# Minibinder design against an ANTAR domain-containing response regulator

The target is an ANTAR domain-containing response regulator from Erwiniaceae.

Target sequence: MGTDTTLGRLNGLKVCMVHPANREIDAVAGQLVALGCTMLHCWPLAQPMPQADVVVVRIDCRYRPALLALSQALREREVPLIALVNYQDLAALALMLELSPQASIAEPLNPFALAAQLNACAQVAQQLRHLKQELTQSQRRLFLHTKLSRAKLLLMSERHLDEGSAHRLLRSEAMNRRCTLEQVADRIIDDSLNLTRQAG

Starting binder sequence: DDEDELFDLFEAARELLRSIKSGLTVVRVLLGPLDDGDIRFAAYFRNKDNGNTYTYLARVKDLDEVREALEEAVEIFANA

The predicted pose of the binder on its target:
């Protein structure tokens, strides 16, 4: 337990290993389970892939079309791919480069090397997910701000209010109706559009 | 009693796979002790139609977590 802080990112991490079964790979999987990973094995290459946080695949030129399809699917799902490759095999190395994995590990597989790459890939994926969530929230705030500004301009024009008074009116209406500022703004915009259409 | 737990887990996996009409069959469920008192859980599956094999391995704290891990394994592989 003395390494919990440095290896805590592995705890609960789902790792899918795509490779033929052998004693070395099984031993590595067992060691990662001991560190807290959930280890999935799939053989041969499955479609669709099981849900996982990271996929580790053995580069095997016999499965080139399936490996290319896997790489594309994982890229679309934003799941990191780690390639396990025999660097003495030039064809496998070329295929690995074509797949553009987030990391590669030489055979024979060292369990600590794999754990380090899993931790790094999971950390980057988590940071990207966080940034995407922040971007989405920022876009929502901008959209709401634009909508509120439009509603305030309509109130200012139609009711001869200054901006501060229009803003206070929006908040008051939201409180009175037990609804969001966005809902009040939507109503004001919709009411203005309906009056314009009818006056036509 | 340990043998009863493994049999119950195996049957639970079979019932879960049958209830969702999965093409997977459960081949084996194993529990083993780890050095620090946790449990090593393993579940092995095979797709009846194509022979593909799937394995779920996890470290769990107790028998309640074994049940959760089994359900997760079935969920993960059911569409595979």
């Amino acid at each position: 337990m003395g390494t919990d802080t440095t290896l805590g990112r592995l705890n609960g991490l789902k790792v899918c290993m795509v490779h033929p079964a052998n004693r070395e790979i099984d031993a590595v999987a067992g060691q990662l389970v001991a560190l807290g990973c959930t280890m999935l094995h799939c053989w041969p290459l499955a479609q669709p892939m099981p849900q996982a946080d990271v996929v580790v695949v053995r580069i095997d030129c016999r499965y080139r079309p399936a490996l290319l399809a896997l790489s594309q699917a994982l890229r679309e799902r934003e799941v990191p791919l780690i390639a396990l490759v025999n660097y003495q095999d030039l064809a496998a190395l070329a295929l690995m480069l074509e797949l553009s994995p987030q990391a590669s590990i030489a055979e024979p597989l060292n369990p600590f090397a794999l754990a380090a790459q899993l931790n790094a890939c999971a950390q980057v994926a988590q940071q990207l997910r966080h940034l995407k969530q922040e971007l989405t929230q920022s876009q929502r705030r901008l959209f709401l701000h634009t909508k509120l500004s439009r509603a305030k301009l309509l109130l200012m024009s139609e009711r001869h209010l200054d901006e501060g008074s229009a803003h206070r009116l929006l908040r008051s209406e939201a409180m009175n109706r037990r609804c969001t500022l966005e809902q009040v703004a939507d109503r004001i915009i919709d009411d203005s559009l309906n009056l314009t259409r009818q006056a036509g | 009693d340990d043998e009863d737990e493994l049999f119950d887990l195996f049957e639970a996996a079979r019932e879960l796979l049958r209830s969702i009409k999965s093409g997977l069959t459960v081949v084996r469920v194993l529990l083993g002790p780890l050095d620090d008192g946790d449990i090593r859980f393993a579940a092995y599956f095979r797709n009846k139609d194509n022979g593909n094999t799937y394995t779920y391995l996890a470290r769990v704290k107790d028998l309640d977590e074994v049940r959760e891990a089994l359900e997760e394994a079935v969920e993960i592989f059911a569409n595979a």

Every structure and every effect on binding described here is a computed prediction, not a measurement.

## Helix 2 and the binder's sheet

The first mutant is p.Phe77Leu, in the binder's helix 2, where the phenylalanine rests against target Leu40 and Pro50. Predicted affinity falls. Leucine keeps Leu40 but loses Pro50, and a few contacts elsewhere go too. The aromatic ring probably spans this nonpolar patch in a way the smaller side chain cannot. The starting design remains the current lead.

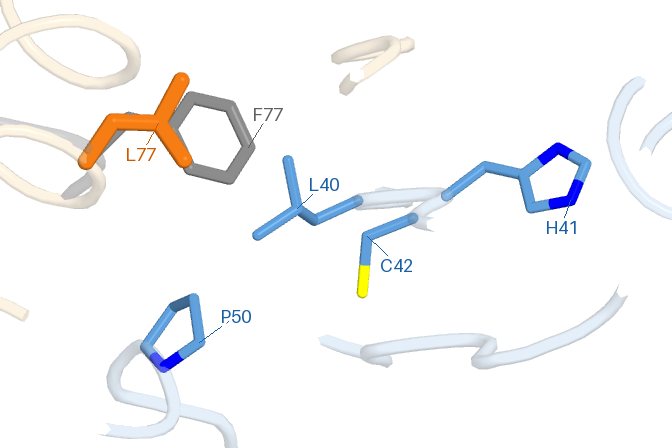
The p.Phe77Leu substitution near target Leu40 and Pro50, with the old side chain in gray, the new one in orange and target residues in blue. Dashes in these pictures mark polar contacts in a single prediction; a bond that most other predictions lack is treated as absent in the text.

Next, p.Asn52Leu/p.Tyr54Phe/p.Tyr56Asn alters strand 3, where Asn52 meets target Pro44, Tyr54 meets Cys42 and Ala46, and Tyr56 covers Thr38 and Leu40. This mutant is a far poorer predicted binder and is dropped. It cannot be placed reliably on the target, so its contacts are unknown. Replacing the ring at 56 with a small polar group is a plausible cause, but the substitutions cannot be separated.

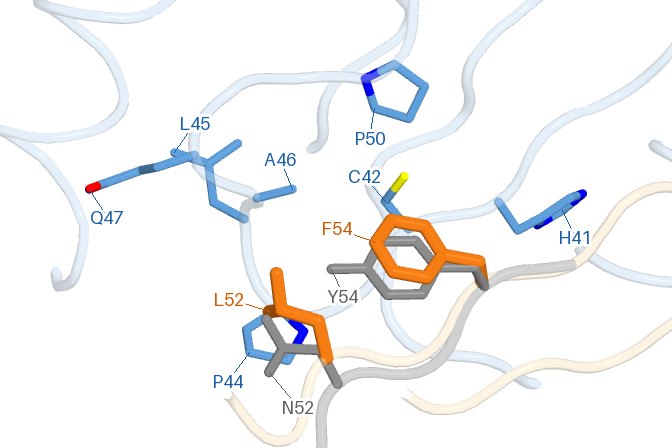
The p.Asn52Leu and p.Tyr54Phe substitutions, with target Cys42, Pro44 and Ala46.

In strand 1, p.Leu24Ile changes a residue that has no consistent contact with the target. Predicted affinity is essentially unchanged, and the lead stays. Isoleucine is no more involved in the interface than leucine. Binder Thr53 loses one of its hydrogen bonds to the backbone of target Trp43, apparently at little cost.

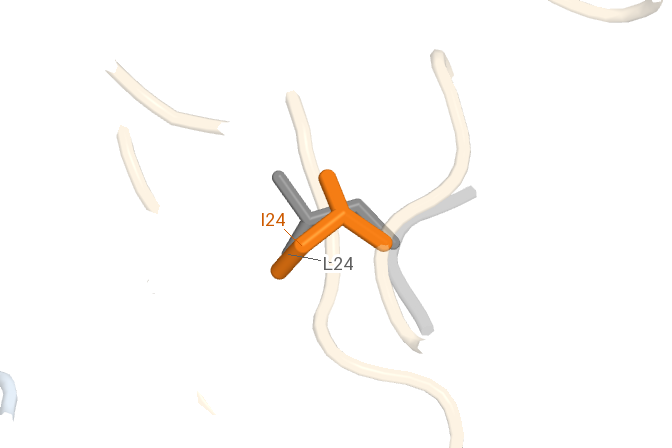
The p.Leu24Ile substitution, with no target residue near enough to be drawn.

## The start of strand 3

The mutant p.Asn52Thr replaces the asparagine that lies against target Pro44. Predicted affinity rises, and this becomes the current lead. Threonine touches Trp43 as well as Pro44. Its branched side chain suits a strand and offers a methyl group to these rings, which may explain the gain. Nearby packing also shifts: binder Tyr54 leaves target Ala46, Leu57 eases away from target Met39, and Ile76 leaves target Leu40.

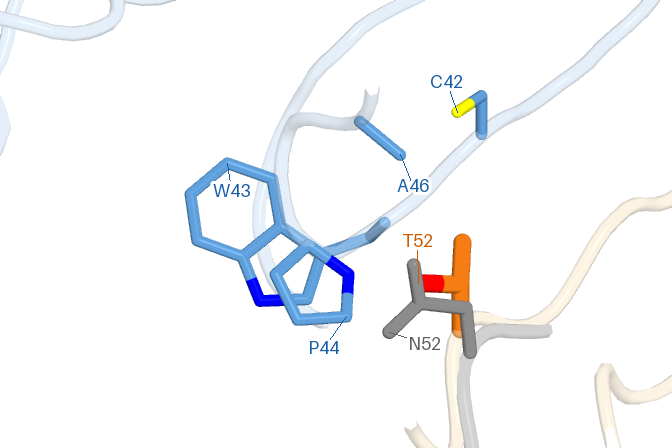
The p.Asn52Thr substitution beside target Trp43 and Pro44.

One position along, p.Thr53Phe removes a threonine that pairs backbone to backbone with target Trp43 and makes a further hydrogen bond to that residue's backbone. The substitution is predicted to be tolerated, with no real gain, and is not kept. Phenylalanine preserves the pairing and loses the extra bond. The main chain seems to be what matters here.

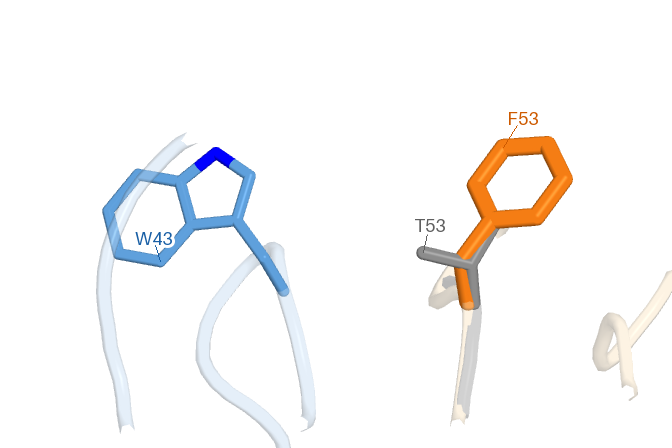
The p.Thr53Phe substitution beside target Trp43.

## Where strand 3 and helix 2 meet the target

In p.Thr52Leu/p.Tyr56Phe/p.Ala80Leu, the original residues contact target Trp43 and Pro44, Thr38 and Leu40, and Pro50, respectively. Predicted affinity is lower, so the lead holds. Leu52 trades Trp43 for Ala46, Phe56 keeps the tyrosine's partners, and Leu80, at the binder's C-terminus, adds Pro48. Meanwhile binder Tyr54 loses target Pro50, and Glu72 no longer lies against target Lys14. The bulkier leucines may displace existing packing, though no single substitution can be blamed.

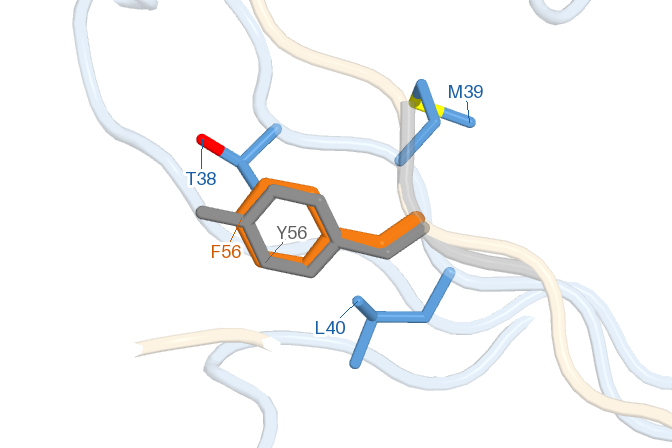
The p.Tyr56Phe substitution, with target Thr38, Met39 and Leu40.

With p.Phe77Val, the ring over target Leu40 and Pro50 gives way to a short, branched side chain. The result is a poorer predicted binder, which is set aside. Valine only grazes Leu40. Binder Tyr54 shifts from Pro50 to Leu40, and both Glu72 and Ile76 lose their packing against target Lys14. As with leucine, too little side chain seems to remain to fill the patch.

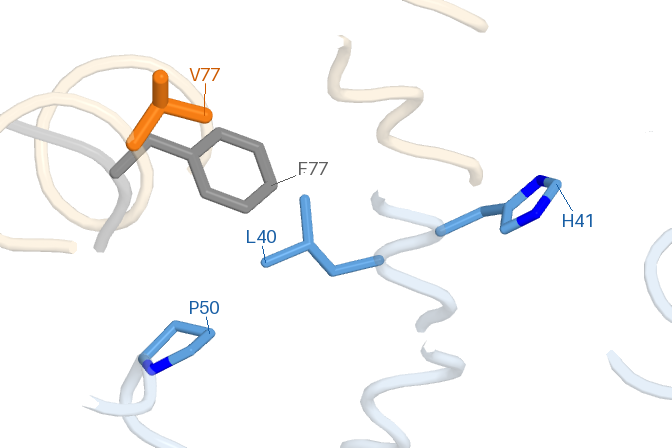
The p.Phe77Val substitution near target Leu40 and Pro50.

The combination p.Tyr54Trp/p.Thr55Ala/p.Glu72Asp involves both strand and helix. In the lead, Tyr54 sits on target Cys42 and Pro50, Thr55 pairs with the backbone of His41, and Glu72 both lies against Lys14 and forms a salt bridge with it. Predicted affinity falls, and the mutant is dropped. The pairing and salt bridge survive, but Trp54 misses Pro50 and the shorter Asp72 loses the packing on Lys14. Either loss could contribute, as could alanine's weaker preference for strands.

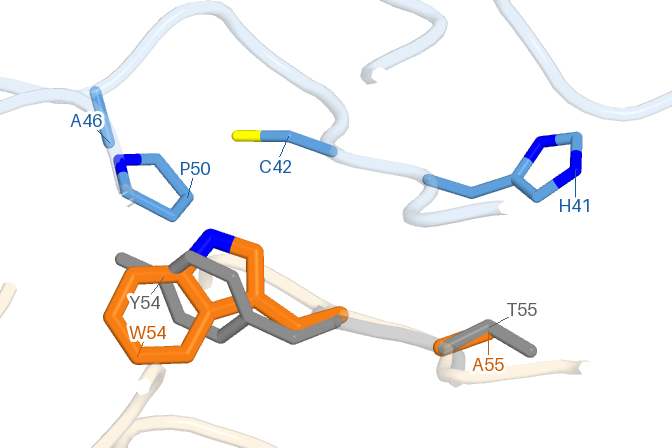
The p.Tyr54Trp and p.Thr55Ala substitutions, with target His41, Cys42 and Pro50.

The substitution p.Ile76Val takes one carbon from a helix 2 residue that contacts target Lys14 and Pro50. It is predicted to be damaging and is not adopted. Valine touches Leu40 instead of either former partner. The position probably needs enough length to reach the nonpolar stem of the lysine.

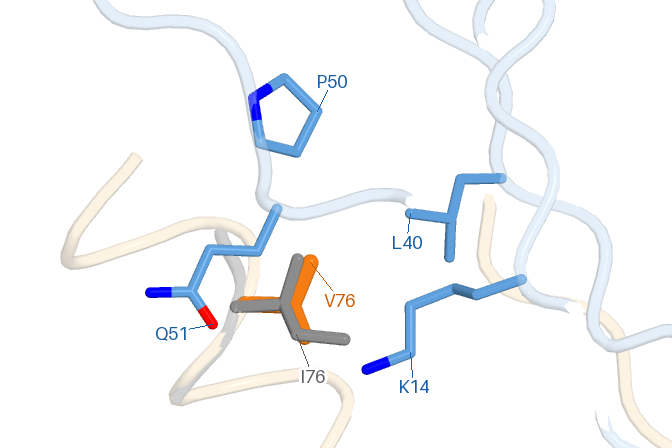
The p.Ile76Val substitution among target Lys14, Leu40, Pro50 and Gln51.

At the C-terminus, p.Ala80Gln lengthens a residue that rests on target Pro50. Predicted affinity stays about level, and alanine is retained. Glutamine adds Pro48, while binder Tyr54 regains target Ala46 and Ile76 regains target Leu40. These extra contacts bring no evident benefit, and the contact pattern does not show why.

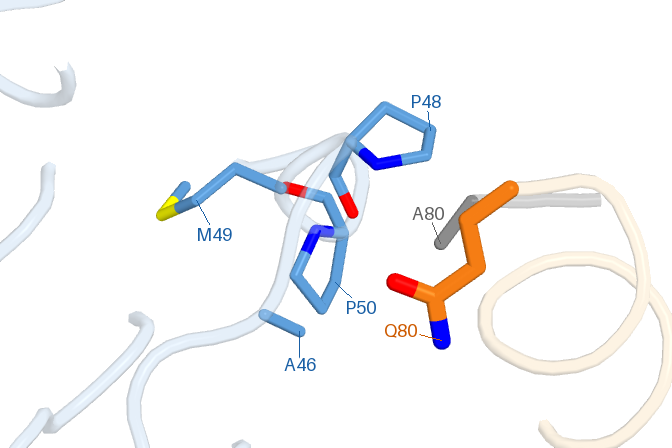
The p.Ala80Gln substitution near target Pro48 and Pro50.

Next comes p.Tyr56Phe/p.Glu72Pro/p.Phe77Asn, at residues that engage target Thr38 and Leu40, Lys14, and Leu40 and Pro50, respectively. Predicted affinity falls sharply, leaving the lead in place. Phe56 holds only Leu40, Pro72 contacts Gln51 in place of the salt bridge, and Asn77 makes no lasting contact. Binder Ile76 also loses Lys14 and Pro50. Proline can distort a helix and asparagine is a poor match for a nonpolar patch, so helix 2 has probably lost its seating.

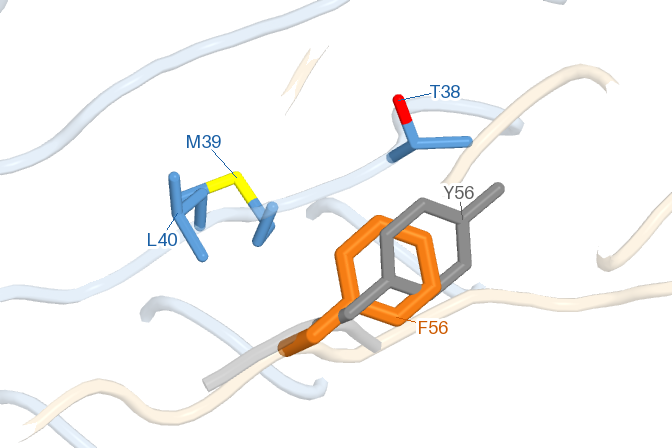
The p.Tyr56Phe substitution, shown against target Thr38 and Leu40.

In p.Ala58Ile/p.Ile76Gln/p.Phe77Met, the strand 3 alanine only brushes target Val33, Cys37 and Thr38, while Ile76 and Phe77 together cover Lys14, Leu40 and Pro50. This is a much poorer predicted binder, and it is discarded. Ile58 remains peripheral, Gln76 makes only glancing contacts, and Met77 keeps Leu40 without Pro50. The helix substitutions are the likelier cause, given the earlier single substitutions at those positions.

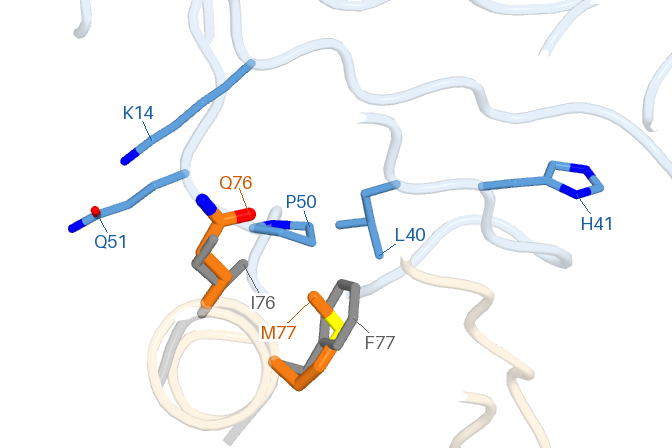
The p.Ile76Gln and p.Phe77Met substitutions, with target Lys14, Leu40, Pro50 and Gln51.

The mutant p.Tyr56Phe/p.Phe77Leu/p.Ala80Leu changes the tyrosine over target Thr38 and Leu40, the phenylalanine over Leu40 and Pro50, and the alanine on Pro50. Predicted affinity is far lower, and the lead is unchanged. Phe56 keeps its partners and Leu80 reaches Pro48 and Pro50, but Leu77 again misses Pro50. Binder Tyr54 loses Pro50 too, and the packing of Glu72 and Ile76 on target Lys14 disappears. A larger residue at 80 does not appear to replace the ring at 77.

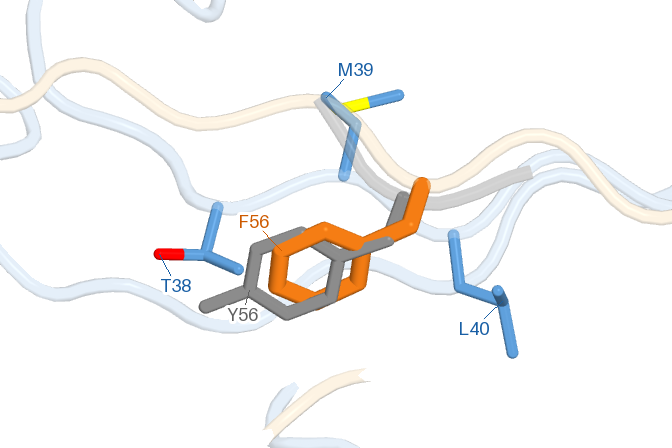
The p.Tyr56Phe substitution next to target Thr38, Met39 and Leu40.

## Along strand 3 and its flanks

In p.Arg40Asp/p.Thr52Trp/p.Arg59Leu, binder Arg40 of strand 2 starts out just grazing target Gly30. Thr52 contacts target Trp43 and Pro44, and Arg59 lies on target Val33 and hydrogen bonds to the backbone of Ala34. The combination is predicted to be severely damaging and is not kept. Asp40 only skims Val33, and Trp52 spreads along the target loop from Pro44 to Gln47 but leaves Trp43. Leu59 contacts Val33 and Ala34 without the hydrogen bond. That lost bond, the bulk at 52 and the more negative charge are all possible causes.

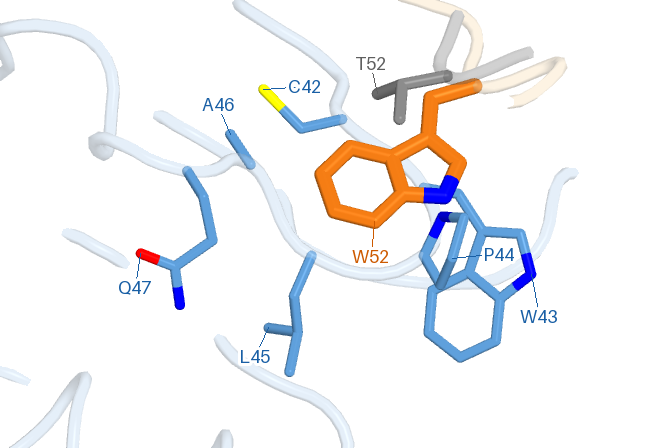
The p.Thr52Trp substitution, with target residues Cys42 to Gln47.

The substitution p.Thr53Ile returns to the threonine that hydrogen bonds with the backbone of target Trp43. Predicted affinity hardly moves, so the lead stays. Isoleucine retains the backbone pairing without the additional bond, and binder Thr52 gains a hydrogen bond to the backbone of target Pro44. As with phenylalanine, the hydroxyl at 53 looks dispensable.

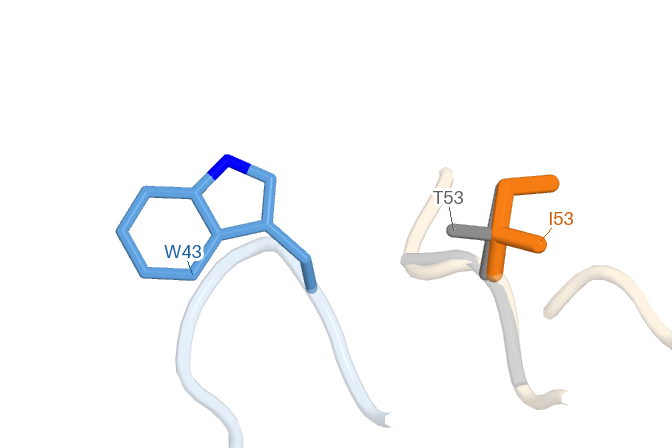
The p.Thr53Ile substitution beside target Trp43.

With p.Thr52Val/p.Thr53Arg/p.Ala58Lys, the residues replaced are the threonine on target Trp43 and Pro44, the threonine paired with Trp43, and the alanine near Val33, Cys37 and Thr38. This mutant is a better predicted binder and becomes the current lead. Val52 touches Cys42, Trp43, Pro44 and Ala46 only lightly, Arg53 keeps the backbone pairing, and Lys58 brushes Val33 and Thr38. These contacts do not explain the gain. Valine's strand preference or the added positive charge on an acidic binder might help, but neither is tested alone.

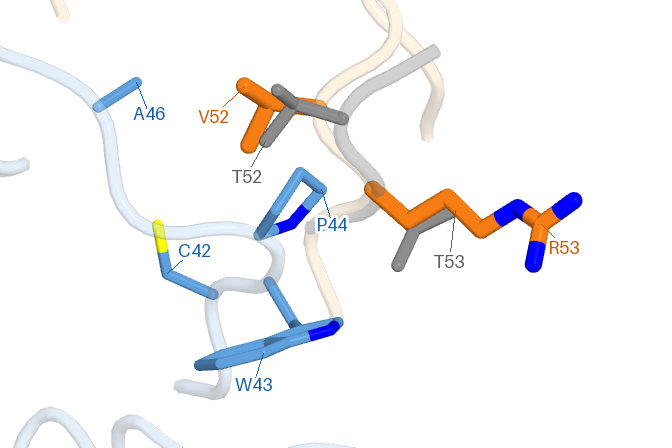
The p.Thr52Val and p.Thr53Arg substitutions, with target Cys42, Trp43, Pro44 and Ala46.

## Helix 2 and the strand pairing

On this lead, p.Ile76Leu swaps the isoleucine against target Lys14 and Pro50 for its isomer. The change is predicted to be tolerated without improving affinity, and isoleucine stays. Leucine keeps Lys14 and exchanges Pro50 for Leu40 and Gln51, while binder Lys58 settles against target Thr38. Taken with the valine result, this suggests that reach matters more than branching here.

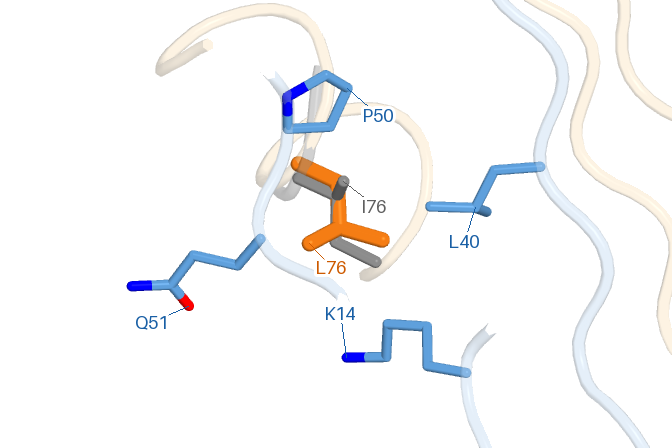
The p.Ile76Leu substitution among target Lys14, Leu40, Pro50 and Gln51.

The mutant p.Val52Ser/p.Leu57Ala/p.Lys58Ala shortens or polarizes side chains along strand 3. Val52 lightly touches the target around Trp43 and Pro44, Leu57 rests on Val33 and pairs with the backbone of Met39, and Lys58 skims Val33 and Thr38. Predicted affinity is lower, and the mutant is dropped. Ser52 still grazes Trp43 and Pro44, Ala57 keeps the pairing but loses Val33, and Ala58 contacts Thr38. Binder Arg40 moves onto target Val33, and Tyr54 loses target Pro50. Reduced nonpolar cover is a plausible cause, although it cannot be assigned to one position.

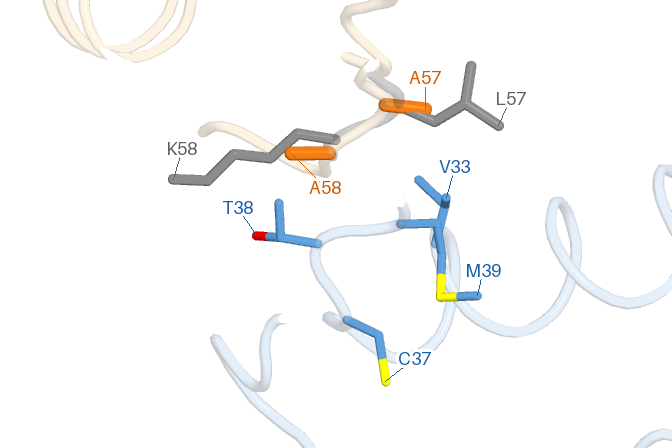
The p.Leu57Ala and p.Lys58Ala substitutions, with target Val33, Cys37, Thr38 and Met39.

## What the target wants from a binder

The best design overall is p.Asn52Val/p.Thr53Arg/p.Ala58Lys relative to the start, reached by way of threonine at 52. Its predicted affinity is far higher than that of the starting design, and its interface is modelled with confidence.

Final binder sequence: DDEDELFDLFEAARELLRSIKSGLTVVRVLLGPLDDGDIRFAAYFRNKDNGVRYTYLKRVKDLDEVREALEEAVEIFANA

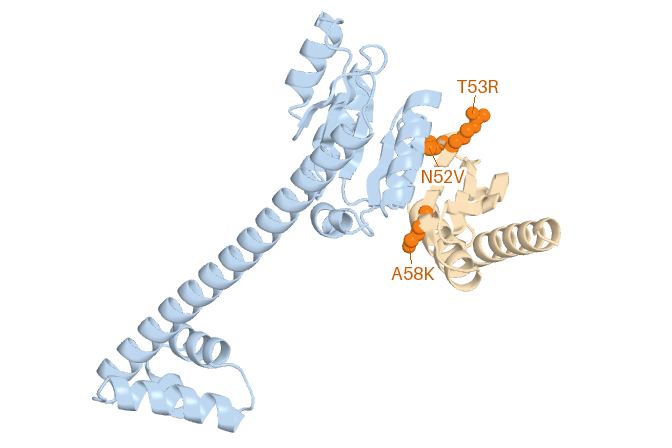
The final complex, with the target in pale blue, the binder in pale orange and the side chains that differ from the start as orange spheres.

The predictions favor a binder that extends the target's sheet, with binder positions 53, 55 and 57 pairing through their backbones with target Trp43, His41 and Met39. Position 53 accepts varied side chains. The best design supports this pairing with Tyr54 on target Cys42 and Pro50, Tyr56 on Thr38 and Leu40, Leu57 on Val33, and Arg59 on Val33 and the backbone of Ala34. These residues change only in combinations, so their individual importance is less certain. At 52, a compact, branched residue such as threonine or valine is favored, while leucine, tryptophan and serine appear only in combinations with lower predicted affinity.

The clearest side-chain preferences lie in helix 2. The predictions favor phenylalanine at 77 to span target Leu40 and Pro50, and isoleucine or leucine at 76 to reach target Lys14. Glutamate at 72 adds a salt bridge and packing with the same lysine, though it is never varied alone. They argue against smaller side chains at 76 or 77 and, less directly, against polar residues there or proline in the helix. Reaching for target Pro48 from position 80 brings no predicted gain, and is no substitute for keeping Lys14, Leu40 and Pro50 covered.